The target is the archaeal exosome complex component Csl4.

Target sequence: MEEKELEEREEELQVEEEIEQPEEGTVKEEPADNKIVLPGDLIGTSEEFTPKEGTFVDKGNIYAATTGIVKVNSKERSISVIPVTNVPPHLQVGDIVIGQITDVKDSVALVEIASIKDKGEREIINVDQAAIHVSNVKDAYVKELSAEFEPFDIVKAKVIDMRNMRLSTVNKELGVMKAYCSSCRTVMKKENGRLKCPKCNRVETRKLSSDYGTGVI

Starting binder sequence: GPYDNWSELKYEDGNIVLRYAEKENGKVIRGTYKMPYEEFKSKFSEEQLREMIVLLIENKPKEVEKYLKQ

Predicted structure:
């Protein structure tokens, strides 16, 4: 073979290899652990790791979704990105929240969200007002919303709509977790599906969580 | 409060989103800026990206916003 033909074939092979070869220099056995990354930085592959919090996957590659520090869990073979700042938890549909009833109107109960369950030790969420519509209180007819909620009630609810900040207490584990007597403000105790004030014996109704009085507030 | 001063630069649905809160003169000011990810990825040098990391760690989100808007 002539020297010129070898050079031309070599150039064709290089071009063909560049076009057809996988992008091997993109993701390969580089330890990413403890690196500071920006969103979109390549941190691994789905073949190497299970992507966890702070990551996103595109075409088998795992990228940082937030600015933070990469953490690799060798036992789980998982990879995550931990934010570098004290970022508040983000609300999303399906989240369970703890909040306080601030007002009860004819068709909605207004809620100030205090925390998101399972998303931090102590959470103080900047409170946007949310609402429980009368249709989302329970799987039964609700004649009067004031029979289900009162101001100052501590409630556990599920986020069902982020655009209008709507909550639901339909599930049995959702609803009032702690309530105060309307007369003397003593914490009421659950008795026979109703609430009774231990100080003045007043009896009140609420849409009760199955966990009423059993959880830490 | 613990959320009076923070910033986050995050990928969301094909965009880079900067969110922040700053306490100035006793008042919490919040902001959001969004740009397409492809624009972000192609627009900034390695040096500019490193500077943005430093600014985020120092909690200077308005300076990050200026970088993103240039």
């Amino acid at each position: 073979m002539e020297e010129k033909e070898l050079e031309e074939r070599e150039e064709e092979l290089q071009v063909e290899e560049e076009i057809e070869q996988p992008e091997e220099g993109t993701v390969k056995e580089e330890p990413a652990d403890n690196k500071i990354v920006l969103p979109g930085d390549l941190i691994g592959t789905s073949e190497e790791f299970t992507p966890k919090e702070g990551t996103f996957v595109d075409k088998g590659n795992i990228y940082a979704a937030t600015t933070g520090i990469v953490k690799v869990n060798s036992k789980e073979r998982s990879i995550s990105v931990i934010p570098v700042t004290n970022v508040p938890p983000h609300l999303q549909v399906g989240d369970i929240v703890i909040g306080q009833i601030t007002d009860v109107k004819d068709s909605v109960a207004l809620v100030e969200i205090a925390s998101i369950k399972d998303k931090g030790e102590r959470e103080i969420i900047n409170v946007d007002q949310a609402a429980i519509h009368v249709s989302n209180v329970k799987d039964a007819y609700v004649k009067e919303l004031s029979a289900e909620f009162e101001p100052f009630d501590i409630v556990k609810a599920k986020v069902i709509d982020m655009r209008n900040m709507r909550l639901s207490t339909v599930n049995k584990e959702l609803g009032v977790m702690k309530a105060y007597c309307s007369s003397c403000r003593t914490v009421m105790k659950k008795e026979n599906g109703r609430l009774k004030c231990p100080k003045c014996n007043r009896v009140e109704t609420r849409k009760l969580s199955s966990d009423y009085g059993t959880g830490v507030i | 409060g613990p959320y009076d001063n923070w910033s986050e630069l995050k990928y969301e649905d094909g965009n880079i989103v900067l969110r922040y809160a700053e306490k100035e003169n006793g008042k919490v000011i919040r902001g959001t800026y969004k740009m397409p990810y492809e624009e972000f990825k192609s627009k900034f040098s390695e040096e500019q990206l490193r500077e943005m990391i430093v600014l985020l760690i120092e909690n200077k989100p308005k300076e990050v916003e200026k970088y993103l808007k240039q």

Every structure and outcome here is a computed prediction, and nothing has been measured.

## Variant 1

What do I16Y, R19P and I53W do to the starting binder?

Predicted affinity falls. Binder Ile16 originally rests against target Pro39 and binder Ile53 against target Ile36 and Leu38, while binder Arg19 has no stable partner. The variant cannot be placed reliably. Aromatic bulk may crowd the interface, or proline may disrupt the second strand.

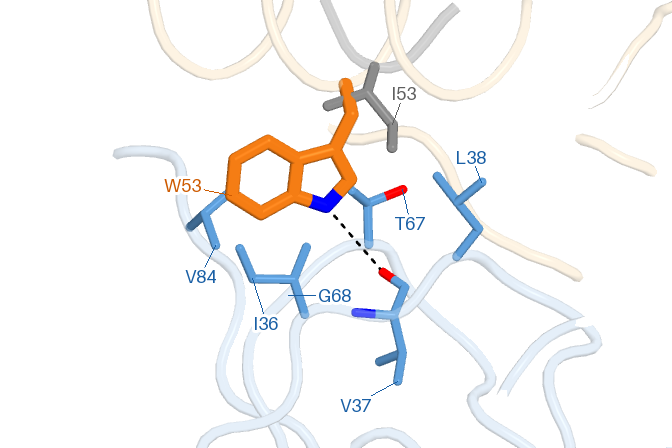
I53W near target Ile36, Leu38 and Val84, with the old side chain gray, the new one orange and target residues blue. Here and below, any dashes link polar atoms that lie close in one sampled model; the description keeps to bonds found in a majority of the models.

## Variant 2

How does the starting binder respond to L9Y, K10I and Y37I?

The substitutions are predicted to diminish binding. Binder Leu9, Lys10 and Tyr37 originally touch target Pro39, Thr66 and Gly40, respectively, and Leu9 pairs its backbone with target Thr67. With no dependable model of the new complex, the cause stays open.

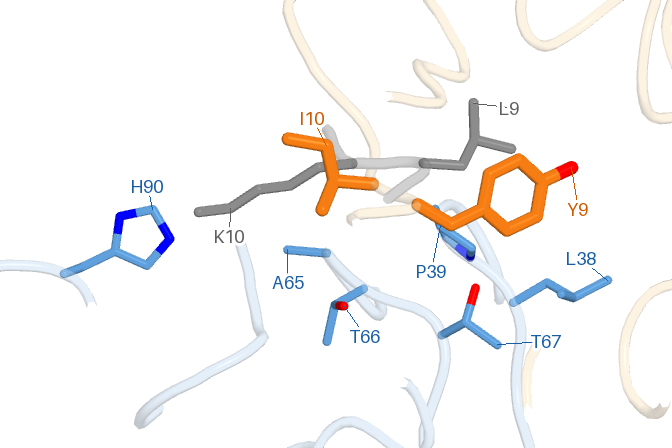
L9Y and K10I near target Pro39, Thr66 and Thr67.

## Variant 3

What follows from Y11Q, in the binder's first strand?

Predicted affinity is about the same. Like tyrosine, glutamine lies against target Phe56 and Ala65 and pairs its backbone with Ala65, so the ring appears dispensable. The starting binder remains the current lead.

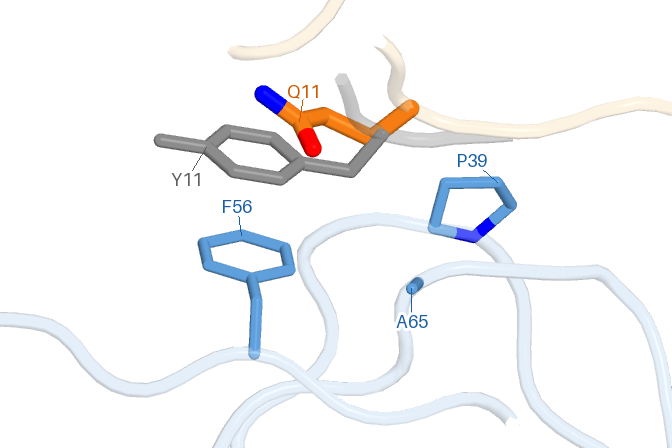
Y11Q beside target Pro39, Phe56 and Ala65.

## Variant 4

What happens when L56R puts a charge on the binder's second helix?

Predicted affinity hardly moves, and leucine stays. Arginine keeps the contact with target Thr67. Elsewhere, binder Leu9 and Lys10 gain hydrogen bonds to target Thr66 and His90, respectively, and binder Asn59 meets target Thr85, all without net benefit.

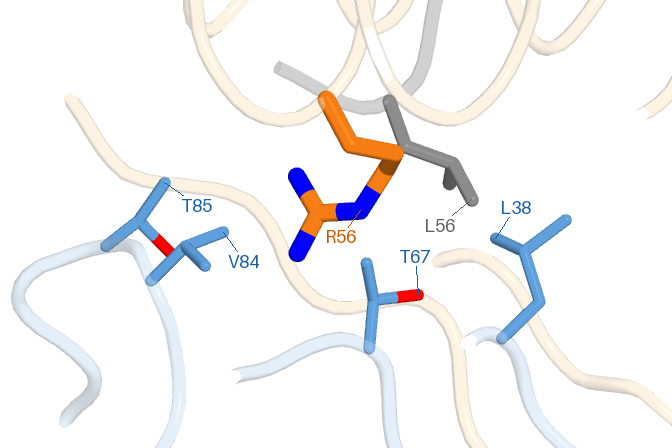
L56R near target Thr67, Val84 and Thr85.

## Variant 5

How does L9N, a polar substitution in the first strand, fare?

Predicted affinity rises, making this the current lead. Binder Asn9 retains the contact with target Pro39 and the backbone pairing with target Thr67. Its amide now hydrogen-bonds to Thr67 and its backbone to target Thr66, which may explain the gain. The binder also shifts, and its Lys10 largely withdraws from Thr66.

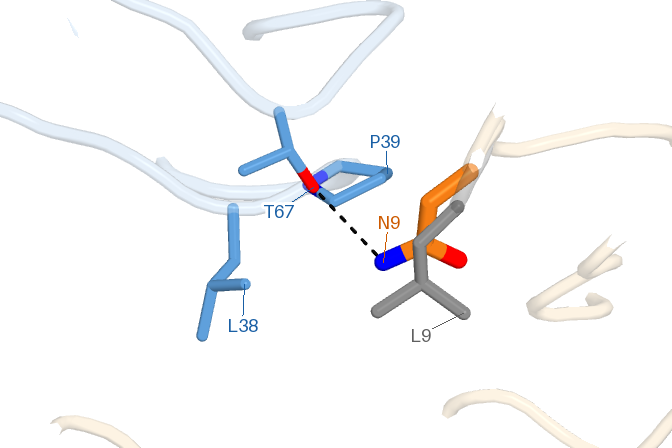
L9N near target Leu38, Pro39 and Thr67, with the old binder overlaid on the new pose.

## Variant 6

What comes of exchanging isomers in the second helix with I53L?

Predicted affinity falls. Binder Leu53 still meets target Ile36 and Leu38, but the binder moves: its Ile57 leaves target Val84 and its Tyr37 reaches target Phe56. Isoleucine's shape may seat the helix better on this hydrophobic patch.

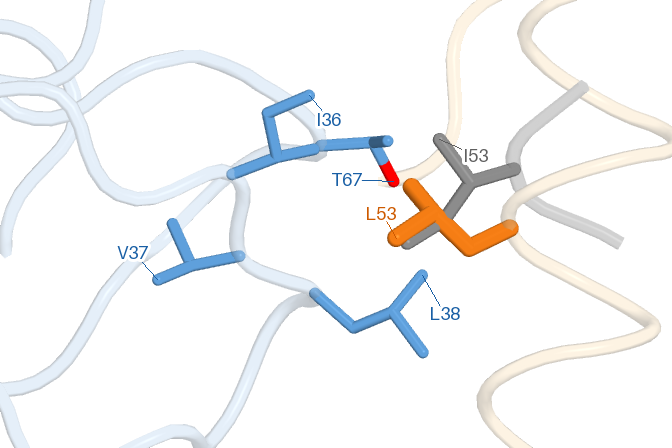
I53L beside target Ile36, Val37 and Leu38.

## Variant 7

What is the combined effect of N9L, I16V and I57L?

Together they are predicted to diminish binding. Binder position 9 loses its side-chain hydrogen bond to target Thr67 and its backbone bond to target Thr66. The shorter binder Val16 scarcely reaches target Pro39, while binder Leu57 keeps target Val84. The pose shifts too, rearranging contacts around target Asn86. Reversing L9N probably contributes to the loss.

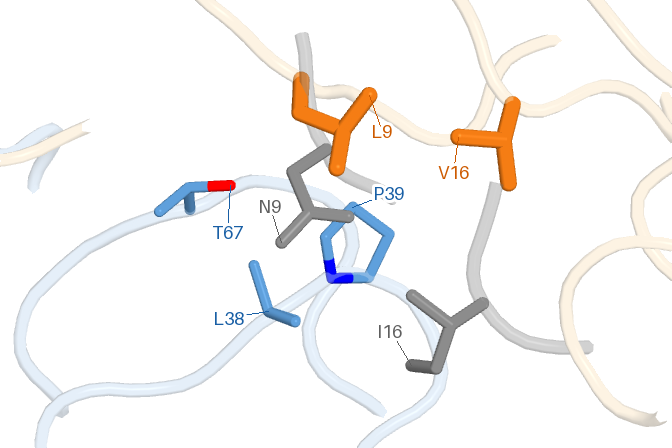
N9L and I16V near target Leu38, Pro39 and Thr67.

## Variant 8

How does a variant with S7V, K10I and Y37L compare?

It is predicted to boost binding and becomes the current lead. Binder Val7 preserves backbone hydrogen bonds to target Thr85 and Asn86 and adds packing against Thr85. Binder Ile10 settles onto target Thr66, and binder Glu8 gains a hydrogen bond to target His90. Binder Leu37 stays against target Gly40, though without tyrosine's hydrogen bond. Valine and isoleucine generally suit strands, but no substitution can be credited individually.

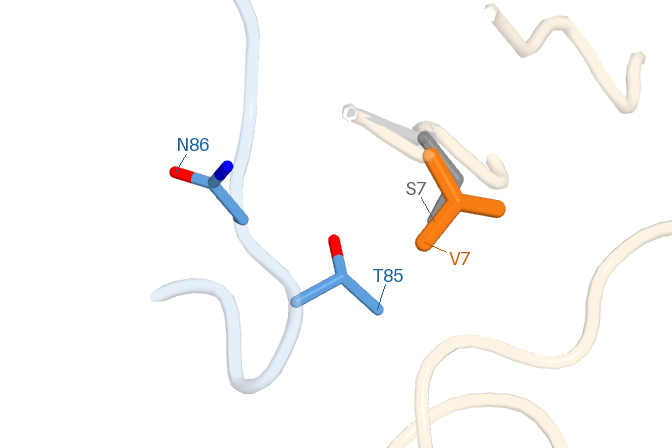
S7V beside target Thr85 and Asn86, with the old binder overlaid on the new pose.

## Variant 9

What do W6I, N9Y and L56Q do together?

Predicted affinity falls sharply. In the current lead, binder Trp6 covers target Pro88, binder Asn9 hydrogen-bonds to target Thr67, and binder Leu56 touches target Thr67 and Thr85. No trustworthy pose emerges, as with the earlier variant containing Tyr9. That ring may be too bulky, although other substitutions accompany it each time.

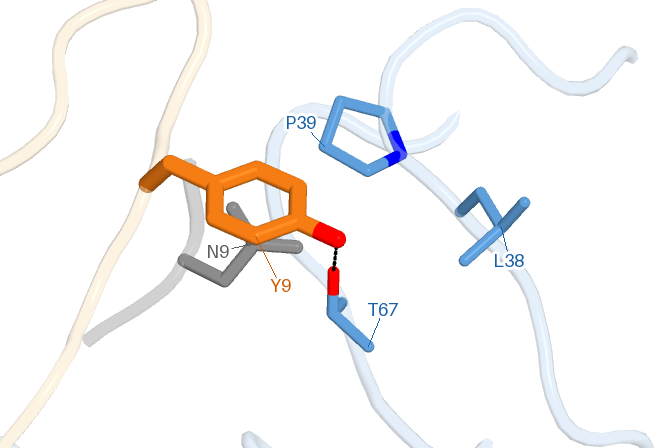
N9Y near target Leu38, Pro39 and Thr67.

## Variant 10

What results from pairing Y11I with L56T?

The pair is predicted to diminish binding greatly. Binder Ile11 keeps target Phe56 and Ala65 and adds Pro39, while the smaller binder Thr56 keeps target Thr67 but loses Thr85. Binder Asn5 and Val7 lose backbone hydrogen bonds to target Asn86, and binder Phe40 leaves target Leu38. These losses may outweigh new packing by binder Tyr3.

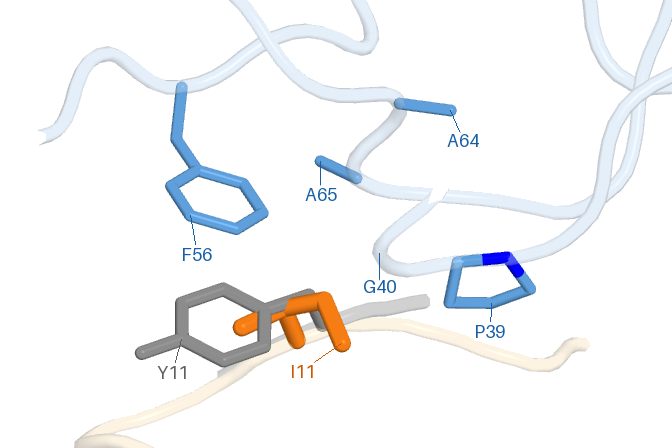
Y11I near target Pro39, Phe56 and Ala65.

## Variant 11

How do V7Y and N59S affect the current lead?

Predicted affinity falls steeply. Binder Tyr7 touches target Thr85 and Asn86 but lacks valine's backbone hydrogen bonds to them. Binder loop position 59 has no lasting contact either way, so the ring displacing the strand is a plausible, unproven cause.

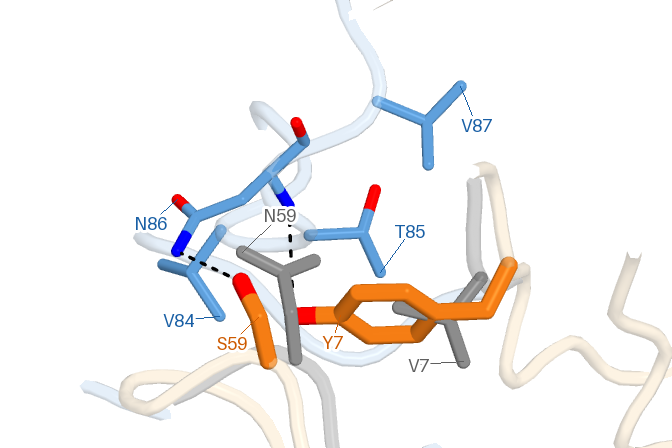
V7Y and N59S near target Thr85 and Asn86, with the old binder overlaid on the new pose.

## Variant 12

What does R19W do in the binder's second strand?

It brings a large fall in predicted affinity. Binder Arg19 has no persistent target contact and the variant's placement is uncertain, so contacts do not explain this. An effect on the binder's own fold is possible.

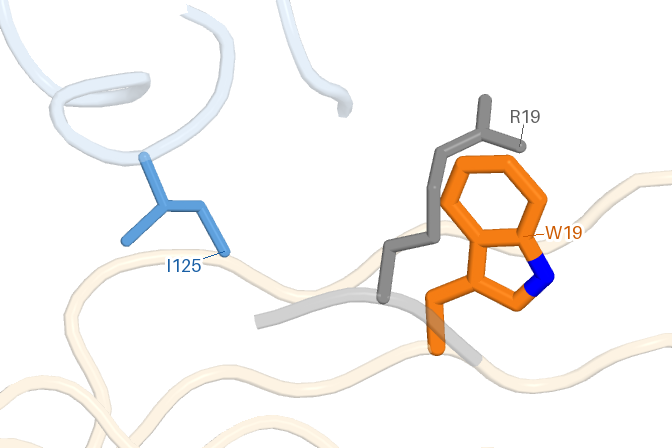
R19W with target Ile125.

## Variant 13

What happens when Y11F removes a hydroxyl group?

Predicted affinity is essentially unchanged, and tyrosine stays. Binder Phe11 keeps the packing against target Phe56 and Ala65 and the backbone pairing with Ala65, suggesting that the hydroxyl adds little.

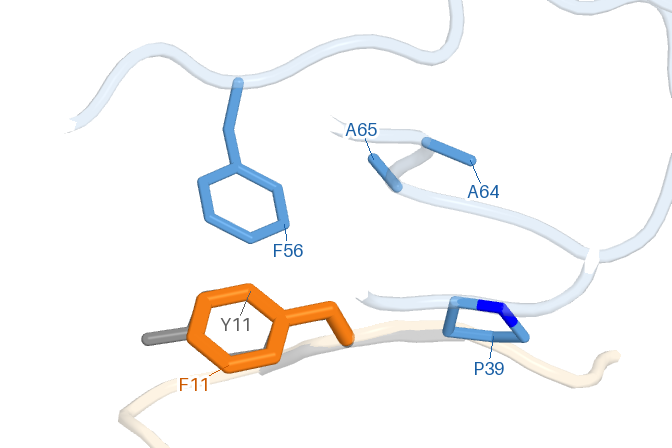
Y11F beside target Phe56 and Ala65, with the old binder overlaid on the new pose.

## Variant 14

How do N9M and L49G fare together?

Predicted affinity rises, and both enter the current lead. Binder Met9 gives up asparagine's hydrogen bonds to target Thr66 and, through the side chain, Thr67, but keeps backbone pairing with Thr67 and contact with target Pro39. Binder Gly49, in the second helix, nearly loses target Leu38. Binder Tyr3 gains target Pro88, while binder Leu56 leaves target Thr85. Flexible methionine may fit well against proline, but the contacts neither clearly explain the gain nor apportion it.

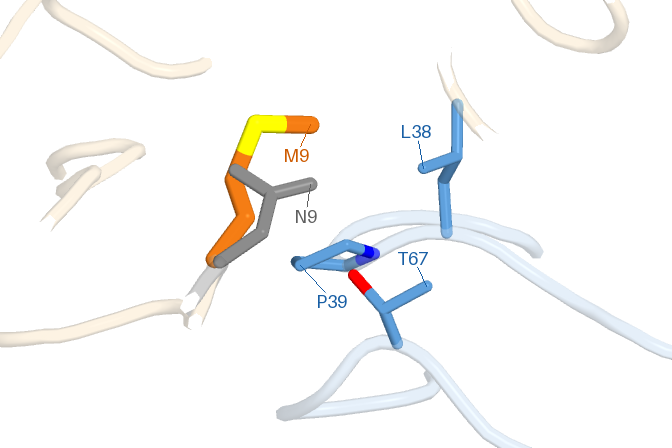
N9M near target Leu38, Pro39 and Thr67.

## Variant 15

What is the effect of V7L with K41Y?

Predicted affinity holds about level, so neither is kept. Binder Leu7 retains valine's contacts with target Thr85 and restores backbone pairing with target Asn86, which the current lead lacks. Binder Tyr41, in the first helix, keeps target Gly40 and adds hydrogen bonds to target Asp41 and the Pro39 backbone. Again, extra contacts bring no evident advantage.

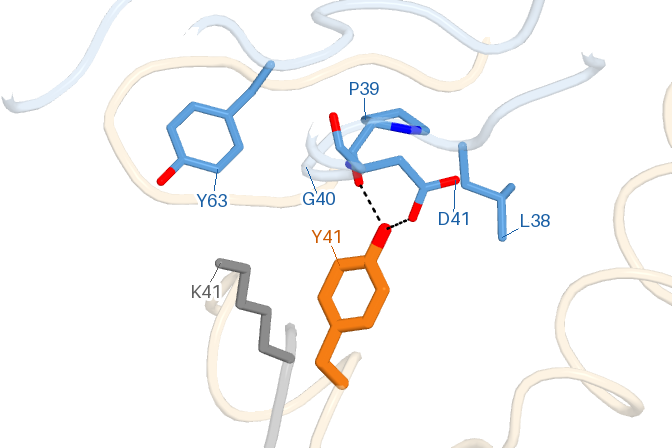
K41Y near target Pro39, Gly40 and Asp41.

## Variant 16

What follows when M9E places an acid in the first strand?

The substitution is predicted to diminish binding severely. Binder Glu9 hydrogen-bonds to target Thr66 and Thr67 much as asparagine does, but loses target Pro39, and binder Lys41 leaves target Gly40. The lost packing and the cost of partly burying a charge probably outweigh those bonds.

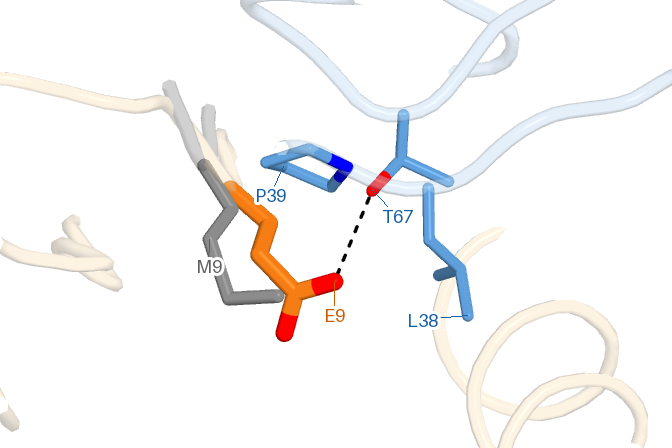
M9E near target Leu38, Pro39 and Thr67.

## What the predictions favor

The best design is variant 14, which differs from the start by S7V, L9M, K10I, Y37L and L49G. Its predicted affinity is far higher, and its interface is modelled with confidence.

Final sequence: GPYDNWVEMIYEDGNIVLRYAEKENGKVIRGTYKMPLEEFKSKFSEEQGREMIVLLIENKPKEVEKYLKQ

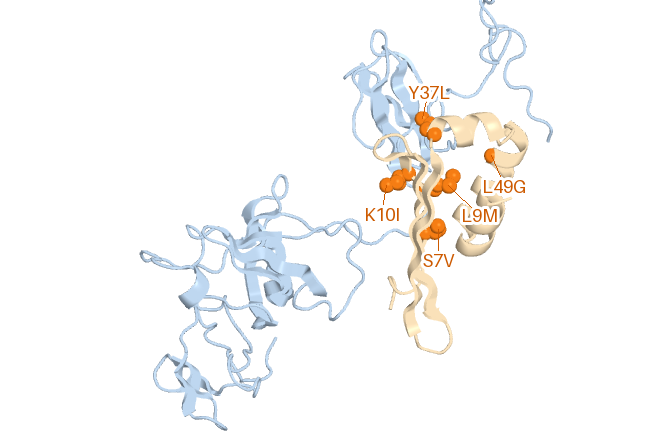
The final complex, with the target pale blue, the binder pale orange and side chains that differ from the start as orange spheres.

The predictions favor a binder whose first strand makes backbone hydrogen bonds to target Thr85, Thr67 and Ala65 through positions 7, 9 and 11. Position 9 does best with an uncharged side chain touching target Pro39: asparagine, or methionine alongside binder Gly49. Valine or leucine suits position 7, with Val7, Ile10 and Leu37 favored as a group. Position 11 accepts tyrosine, phenylalanine or glutamine.

Around that strand, the favored design keeps hydrophobic packing: binder Trp6 on target Pro88, Ile16 on target Pro39, Ile53 on target Ile36 and Leu38, and Ile57 on target Val84. A long side chain, leucine or arginine, serves at binder position 56.

The predictions disfavor binder Glu9, Trp19 and Leu53 individually. Tyrosine at 7 or 9, proline at 19, and threonine or glutamine at 56 are also suspect, though they appear only in combination with other substitutions.